The target is Family with sequence similarity 50 member A (FAM50A) from Teleostei; the chain used may be a single domain of it. The binder is a helical minibinder of 94 residues.

Target sequence: MAQYKGAASEAGRAMQLMKKREKEREQLEQLKQKIAEDNMVKSNIDKKFSAHYDAVEAELKSSTVGLVTLNDMKAKQEALVKEREKQLAKKEQSKELQL

Starting design: SSRAFDRALDALRRMLDNGASDRDAKALERAADELEREYAKKQPYFVSLASLGVAMIIIILKQPLSPDLKKKLIRQARNFLEDAKELFDEIEAR

Modelled complex:
Amino acid sequence: MAQYKGAASEAGRAMQLMKKREKEREQLEQLKQKIAEDNMVKSNIDKKFSAHYDAVEAELKSSTVGLVTLNDMKAKQEALVKEREKQLAKKEQSKELQL
Amino acid sequence: SSRAFDRALDALRRMLDNGASDRDAKALERAADELEREYAKKQPYFVSLASLGVAMIIIILKQPLSPDLKKKLIRQARNFLEDAKELFDEIEAR
Repeated sequence: MAQYKGAASEAGRAMQLMKKREKEREQLEQLKQKIAEDNMVKSNIDKKFSAHYDAVEAELKSSTVGLVTLNDMKAKQEALVKEREKQLAKKEQSKELQL
Repeated sequence: SSRAFDRALDALRRMLDNGASDRDAKALERAADELEREYAKKQPYFVSLASLGVAMIIIILKQPLSPDLKKKLIRQARNFLEDAKELFDEIEAR
């Protein structure tokens, strides 16, 4: 009787673990899909921006005023990248603190 | 909707038609601010590059470059913002 009860309890626990693992797998697949979609958005805008920047650079590089303009654009780009990295770090920190 | 992109593209179109103006440059700045305010949390990477594209043309407009070169670069900025708007509309449709 104790062995029979132990076997039934173990089967119930195993079923709950299987259901939990299936839910975790589904959540992981949804996260992988979202990451893939986000990476595609980043890649698409990266390609468009890089082509745009290269076209602007080609027009400006032939003159002193153009070269000064390119330096200003580089400084602005660096400032925006740093600001984005700073905001992402704050967002990740806040997300962890919500647990 | 993509009202921020429409406003930016309208400002660039007016500059191509009538020449660069402070009014249109301010319209570009406001469009970039609107995009940042409304969409930066959802798509921060996209918005930072779109906003940088706007900042580049604003910097160019302030330089003593020839009118023909400014016009060419305004057309290039329009091409970029049209592409960015198309991507934005695809993201919004998801």

Both the structures and the direction of every change in binding were predicted by computation, and no measurement has confirmed them.

The site lay on helical stretches of the target. Its nonpolar surface included Ile45, Phe49, Tyr53, Val56, Leu60, Met73 and Leu80, bordered by charged residues such as Lys42, Asp46, Lys48, Glu59, Asp72 and Arg84. The starting binder covered it with its third and fourth helices and the loop between them. From helix 3, Leu49, Leu52 and Met56 faced the nonpolar surface, while Tyr45 hydrogen-bonded to target Asp46. From helix 4, Leu73, Phe80 and Leu87 added nonpolar contacts, and Lys72 and Asp83 formed salt bridges with target Glu59 and Lys48.

## Round 1: Leu49→Arg and Leu87→His

This pair of mutations was strongly disfavored by the calculation, and the starting design remained the best design so far. Binder Leu49 had rested against target Ile45 and Phe49, and Leu87 against Asn44 and Ile45. The variant was no longer placed confidently on the target, so its new contacts could not be read. A likely reason is that arginine brought a charge to a nonpolar patch.

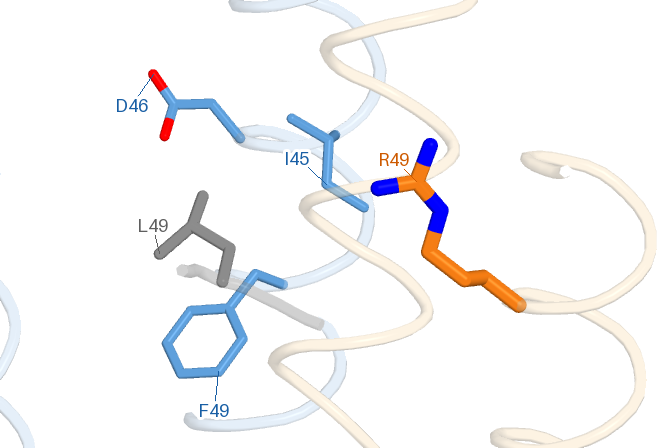
Leu49→Arg, laid onto the earlier design's pose, with the old side chain in gray, the new one in orange and target Ile45, Asp46 and Phe49 in blue. Each close-up shows one of several predicted models, with close polar atoms joined by dashes; the text counts only contacts that most of the models share.

## Round 2: Leu49→Tyr and Met56→Asn

The calculation neither favored nor disfavored this pair, and the starting design was kept. Tyr49 held the contacts with target Ile45 and Phe49 and gained a hydrogen bond to Asp46, but binder Tyr45 lost its own bond to that residue. Asn56 kept only Met73 of the five target residues that Met56 had touched. The gain at 49 may have been offset by the smaller, polar side chain at 56.

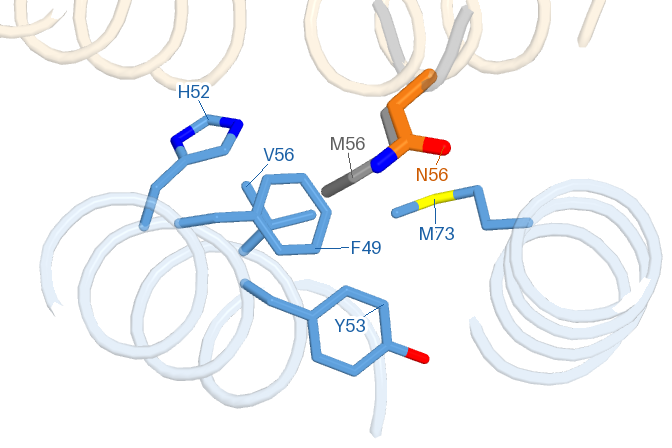
Met56→Asn, with target Phe49, His52, Tyr53, Val56 and Met73.

## Round 3: Lys72→Asn, Leu73→Ile, Gln76→Glu and Ala84→Ser

Strongly disfavored by the calculation, this set was dropped. In the best design so far, Lys72 paired with target Glu59, Leu73 lay against Val56, Glu59 and Leu60, and Gln76 hydrogen-bonded to His52. No reliable placement of the variant emerged. Losing the positive charge opposite Glu59 may have contributed, though the four mutations were not separated.

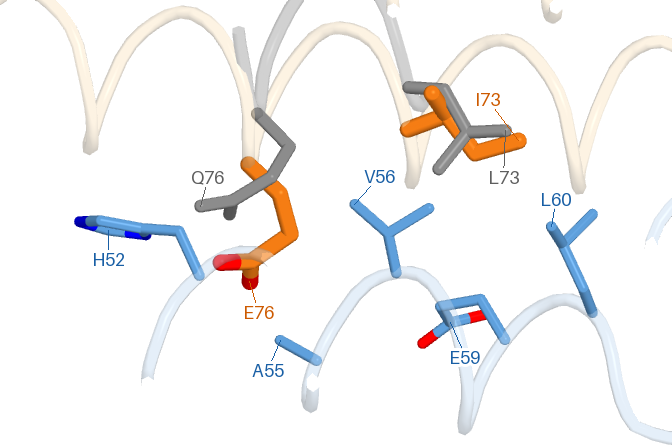
Gln76→Glu and Leu73→Ile, with target His52, Ala55, Val56, Glu59 and Leu60.

## Round 4: Leu52→Ile, Leu69→Phe, Ala77→Asn and Leu87→Val

The calculation strongly disfavored this set too, leaving the starting design in place. Leu52 had touched target Phe49, Lys76, Gln77 and Leu80; Leu69 had met Glu59, and Leu87 had met Asn44 and Ile45. The predicted complex lost its confident arrangement. Three of the four replacements were themselves nonpolar, and the old contacts do not show which mutation did the damage.

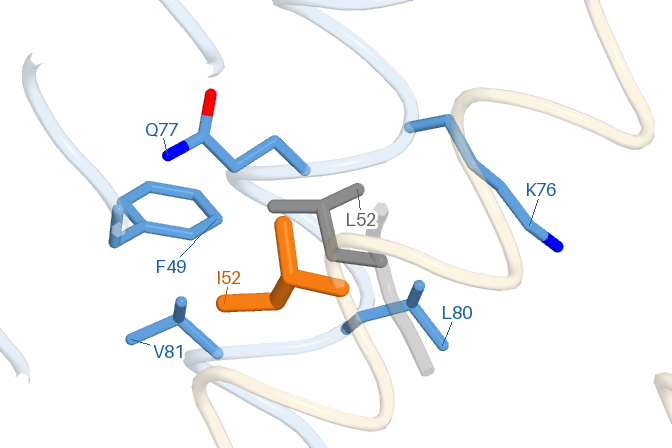
Leu52→Ile, with target Phe49, Lys76, Gln77, Leu80 and Val81.

## Round 5: Ala55→Gln and Leu73→Trp

Again the result was strongly disfavored by the calculation, and nothing was carried forward. Ala55 had sat beside target Lys76, and Leu73 against Val56, Glu59 and Leu60. With both changed, the binder could not be positioned with confidence. Tryptophan is much larger than leucine and may not have fitted the space at 73, but the round did not isolate it.

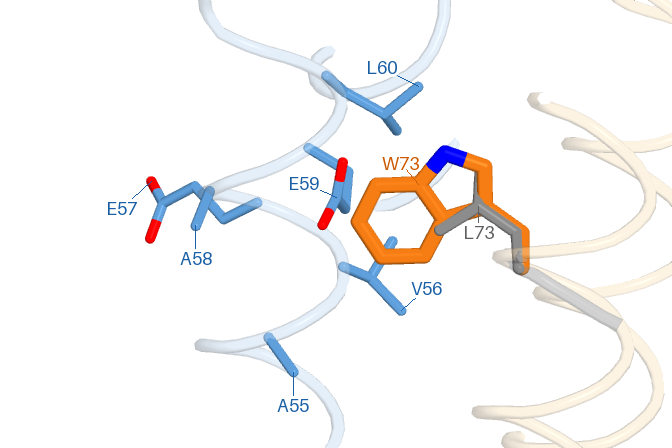
Leu73→Trp, laid onto the earlier design's pose, with target Ala55, Val56, Glu57, Ala58, Glu59 and Leu60.

## Round 6: Ile60→Leu and Leu65→Lys

This pair was strongly disfavored by the calculation, so the starting design stayed the best so far. Ile60 had contacted target Met73, and Leu65, in the loop, had contacted Leu60 and Val65. The variant had no dependable pose. Ile60→Leu is a mild change in chemistry, whereas Leu65→Lys set a charge against two nonpolar residues, which makes it the likelier cause.

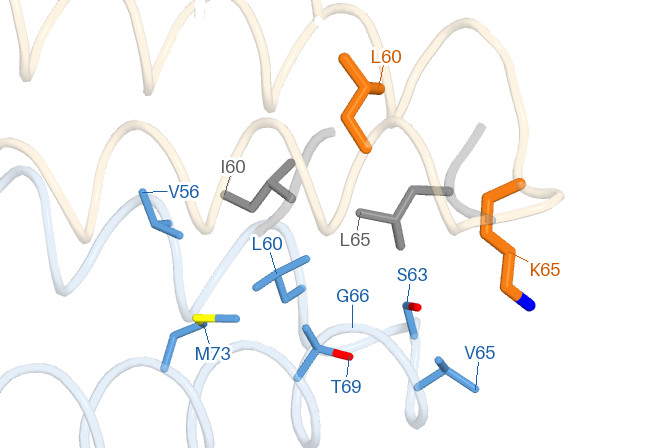
Leu65→Lys and Ile60→Leu, with target Val56, Leu60, Ser63, Val65, Gly66, Thr69 and Met73.

## Round 7: Gly53→Ala, Ala55→Asn, Gln63→Arg and Phe80→Val

The set was disfavored by the calculation, though less severely, and was not kept. Arg63 gained a salt bridge with target Asp72, and Asn55 a hydrogen bond to Gln77. Against that, Val80 kept only His52, where Phe80 had also reached Ile45, Lys48 and Phe49. The loss of that large aromatic surface probably outweighed the new polar contacts.

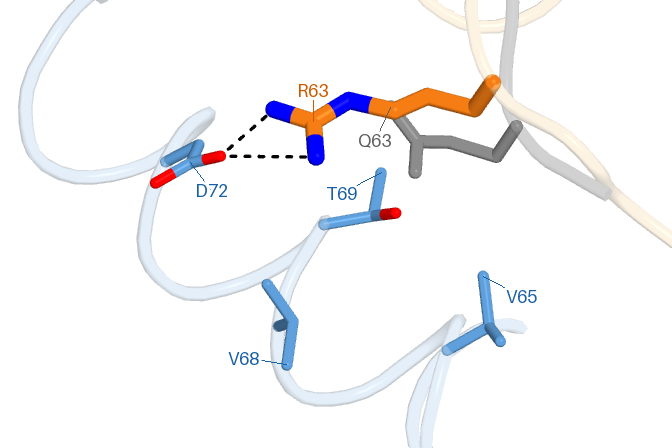
Gln63→Arg, with target Val65, Val68, Thr69 and Asp72.

## Round 8: Leu49→Ala and Arg94→Leu

Disfavored by the calculation, this pair left the best design so far unchanged. Ala49 still met target Phe49 but lost Ile45, as might be expected of so short a side chain. Position 94 stayed at the margin, near Glu37 and Val41, before and after. Elsewhere, unchanged Leu52 lost Phe49 and Lys76, while Asp83 gained a hydrogen bond to His52.

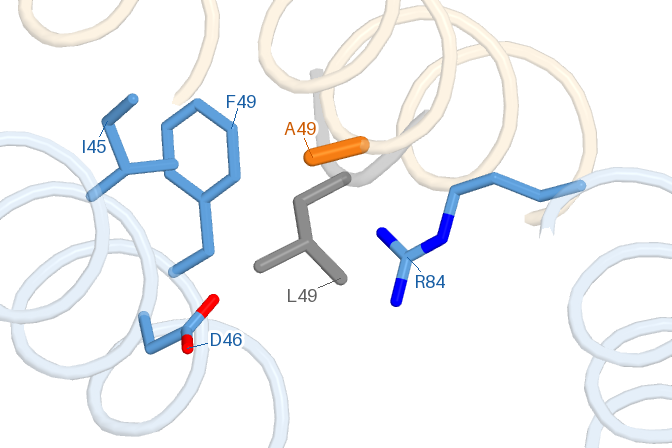
Leu49→Ala, with target Ile45, Asp46, Phe49 and Arg84.

## Round 9: Phe46→Tyr, Ala55→Met, Leu73→Phe and Leu87→Ala

The calculation strongly disfavored this combination, and the starting design was retained. The binder shifted on the target. Tyr46 lost Val41, Phe73 exchanged Leu60 for Ala55, and Ala87 lost Asn44, while Met55 moved from Lys76 to Met73. The larger side chains at 55 and 73 may have helped push the binder out of place, but their effects were not separated.

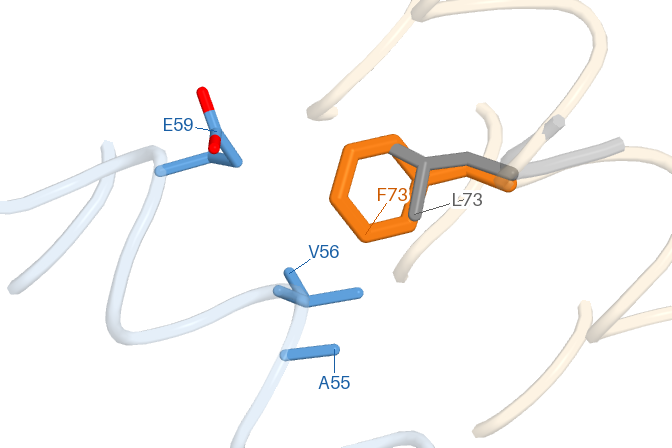
Leu73→Phe, with the old binder laid onto the new pose and target Ala55, Val56 and Glu59 shown.

## Round 10: Phe46→Ile and Gln63→Ser

This pair was favored by the calculation and became the best design so far. The contacts do not explain why: Ile46 kept target Val41 but lost Ile45, Ser63 kept Thr69, and two contacts elsewhere, Leu52 with Lys76 and Gln76 with Ala55, disappeared. Neither mutation can be credited alone.

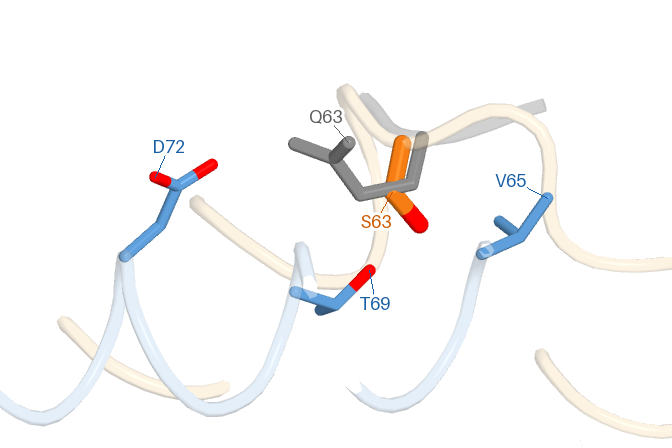
Gln63→Ser, with target Val65, Thr69 and Asp72.

## Round 11: Ser48→Thr, Leu49→Tyr, Ser51→Gln and Met56→Phe

Building on Ile46 and Ser63, this set was favored by the calculation and carried forward. Thr48 and Gln51 each formed a hydrogen bond to target Arg84. Tyr49 kept Ile45 and Phe49 and bonded to Asp46, again as Tyr45 gave up that bond. Phe56 stayed against Phe49, Tyr53 and Met73. Added polar contacts at the rim, with nonpolar contact largely retained, may account for the gain, though the four mutations were tested only together.

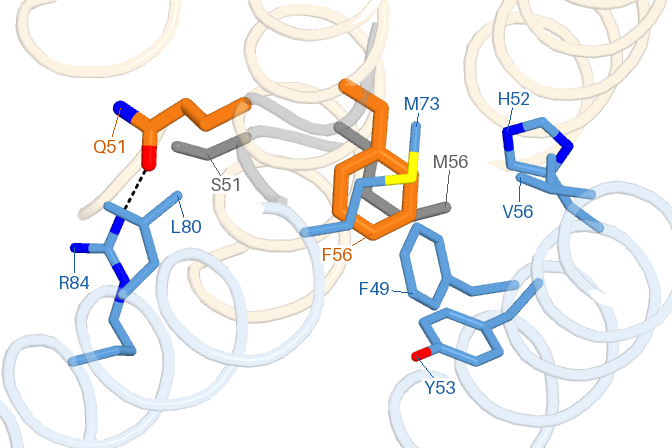
Met56→Phe and Ser51→Gln, with target Phe49, His52, Tyr53, Val56, Met73, Leu80 and Arg84.

## Round 12: Pro44→Lys, Ile46→Phe, Leu52→Asn and Ile59→Ser

Strongly disfavored by the calculation, this set was discarded, and the round 11 design remained the best so far. Pro44 had touched target Leu88 and bonded to Arg84 through its backbone; Ile59 had lain against Asp72, Met73 and Lys76. The variant's placement was not trustworthy. Lys44 would have put a positive charge near Arg84, one plausible fault among several.

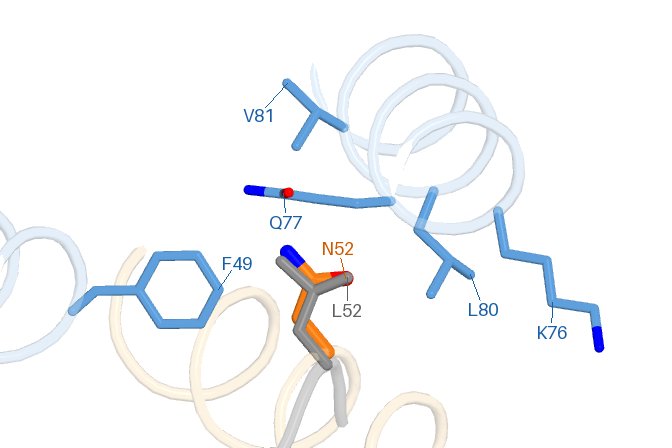
Leu52→Asn, with target Phe49, Lys76, Gln77, Leu80 and Val81.

## Round 13: Glu29→Gln and Leu52→Gly

The pair was favored by the calculation and became the best design so far. Position 29 made no steady contact with the target before or after. Gly52 came only marginally near Phe49, Gln77 and Leu80, which Leu52 had covered. Pro44 gained contacts with target Asp38 and Arg84, and the backbone of Lys42 bonded to Lys34, while Gln51 lost its bond to Arg84. These changes do not clearly explain the result.

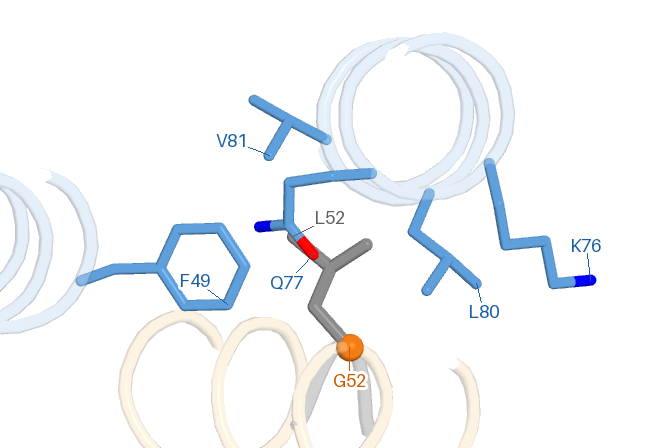
Leu52→Gly, with target Phe49, Lys76, Gln77, Leu80 and Val81.

## Round 14: Ile46→Phe and Tyr49→Pro

This pair was strongly disfavored by the calculation and was not adopted. Phe46 kept target Val41 and regained Ile45. Pro49, however, lost the hydrogen bond to Asp46 and the contacts with Gln77 and Val81, holding only Ile45 and Phe49. The loss of tyrosine's polar, aromatic side chain probably mattered, although the two mutations came together.

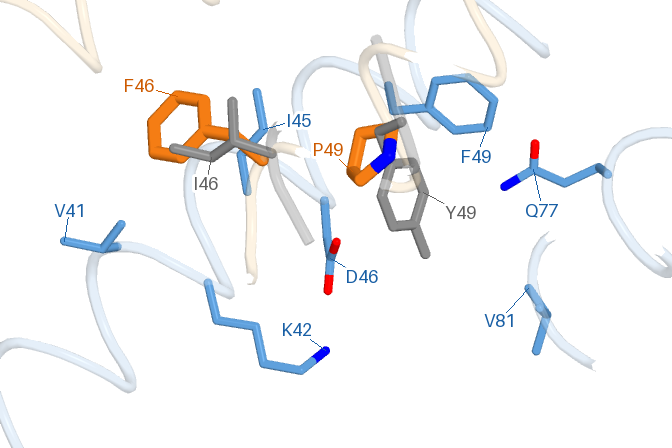
Tyr49→Pro and Ile46→Phe, with target Val41, Lys42, Ile45, Asp46, Phe49, Gln77 and Val81.

## Round 15: Tyr45→Pro, Pro64→Phe, Leu65→Asp and Gln76→Asn

The calculation strongly disfavored this set, and the round 13 design stood. There, Tyr45 touched target Asp38, Lys42, Glu85 and Leu88 and hydrogen-bonded to Glu85, while Leu65 sat against Leu60 and Val65. The variant could not be docked with any confidence. A charged aspartate facing those two nonpolar residues is a reasonable suspect, but not an isolated one.

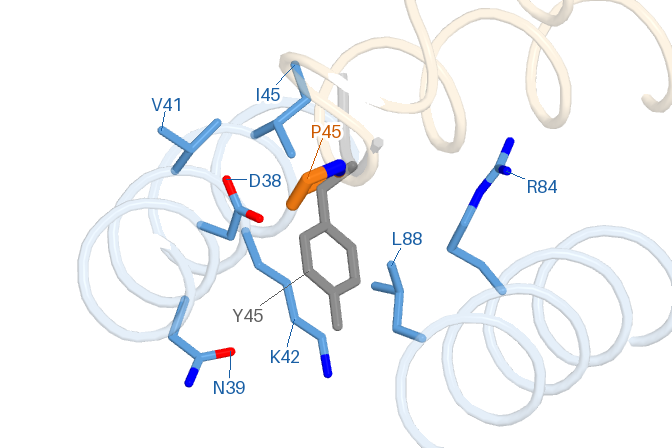
Tyr45→Pro, laid onto the earlier design's pose, with target Asp38, Asn39, Val41, Lys42, Ile45, Arg84 and Leu88.

## Round 16: Pro44→His and Tyr45→Asp

Strongly disfavored by the calculation, this pair was also set aside. His44 lost steady contact with the target, including the backbone bond to Arg84. Asp45 kept Lys42 but lost Asp38, Glu85 and Leu88. Its negative charge was probably unwelcome near Asp38 and Glu85, where the neutral tyrosine had fitted.

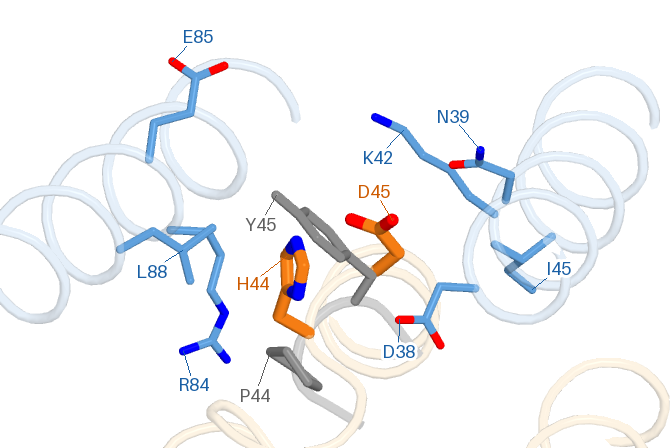
Tyr45→Asp and Pro44→His, with target Asp38, Asn39, Lys42, Ile45, Arg84, Glu85 and Leu88.

## The final design

The best design overall was the one from round 13, strongly favored over the start by the calculation. It carried Gln29, Ile46, Thr48, Tyr49, Gln51, Gly52, Phe56 and Ser63.

Final design: SSRAFDRALDALRRMLDNGASDRDAKALQRAADELEREYAKKQPYIVTYAQGGVAFIIIILKSPLSPDLKKKLIRQARNFLEDAKELFDEIEAR

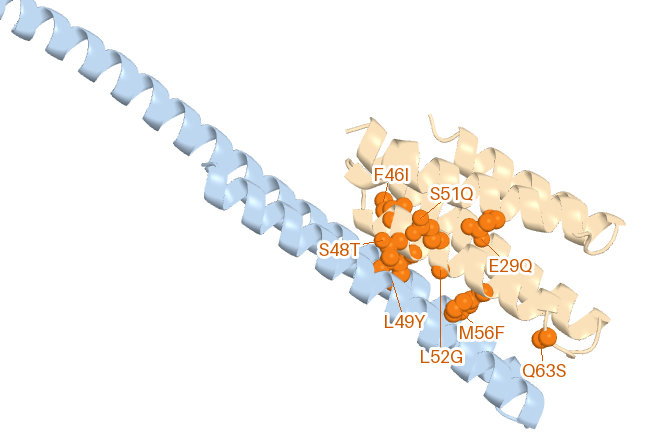
The whole final complex, with the target in pale blue, the binder in pale orange and the side chains that differ from the start as orange spheres.

## What this target wants from a binder

The predictions favored a mostly nonpolar binder face with polar contacts at its edges. On helix 3, position 49 appeared to suit tyrosine, which can cover target Ile45 and Phe49 while bonding to Asp46; sets containing arginine, alanine or proline there were disfavored. Phenylalanine at 56 belonged to a favored set and kept aromatic contact with Phe49 and Tyr53. Near Arg84 and Glu85, the predictions favored keeping Pro44 and Tyr45, and Thr48 offered a further polar contact.

On helix 4, Leu73, Phe80 and Leu87 supplied nonpolar contact, and every set that replaced any of them was disfavored. Lys72 matched the charge of Glu59. In the loop, Leu65 faced Leu60 and Val65, and both sets that put a charge there were strongly disfavored.

Some positions remained unsettled. Isoleucine at 46 did better than phenylalanine or tyrosine in the sets tried, without a clear reason from the contacts. At 52, glycine appeared in a favored set while isoleucine and asparagine appeared in disfavored ones, so filling that spot was not evidently necessary. Overall, the predictions advised against charges facing the nonpolar surface, against trimming its large side chains at 49 and 80, and against negative charge beside Asp38 and Glu85. Because mutations were always made in combination, each of these preferences is a well-supported suspicion rather than an isolated effect.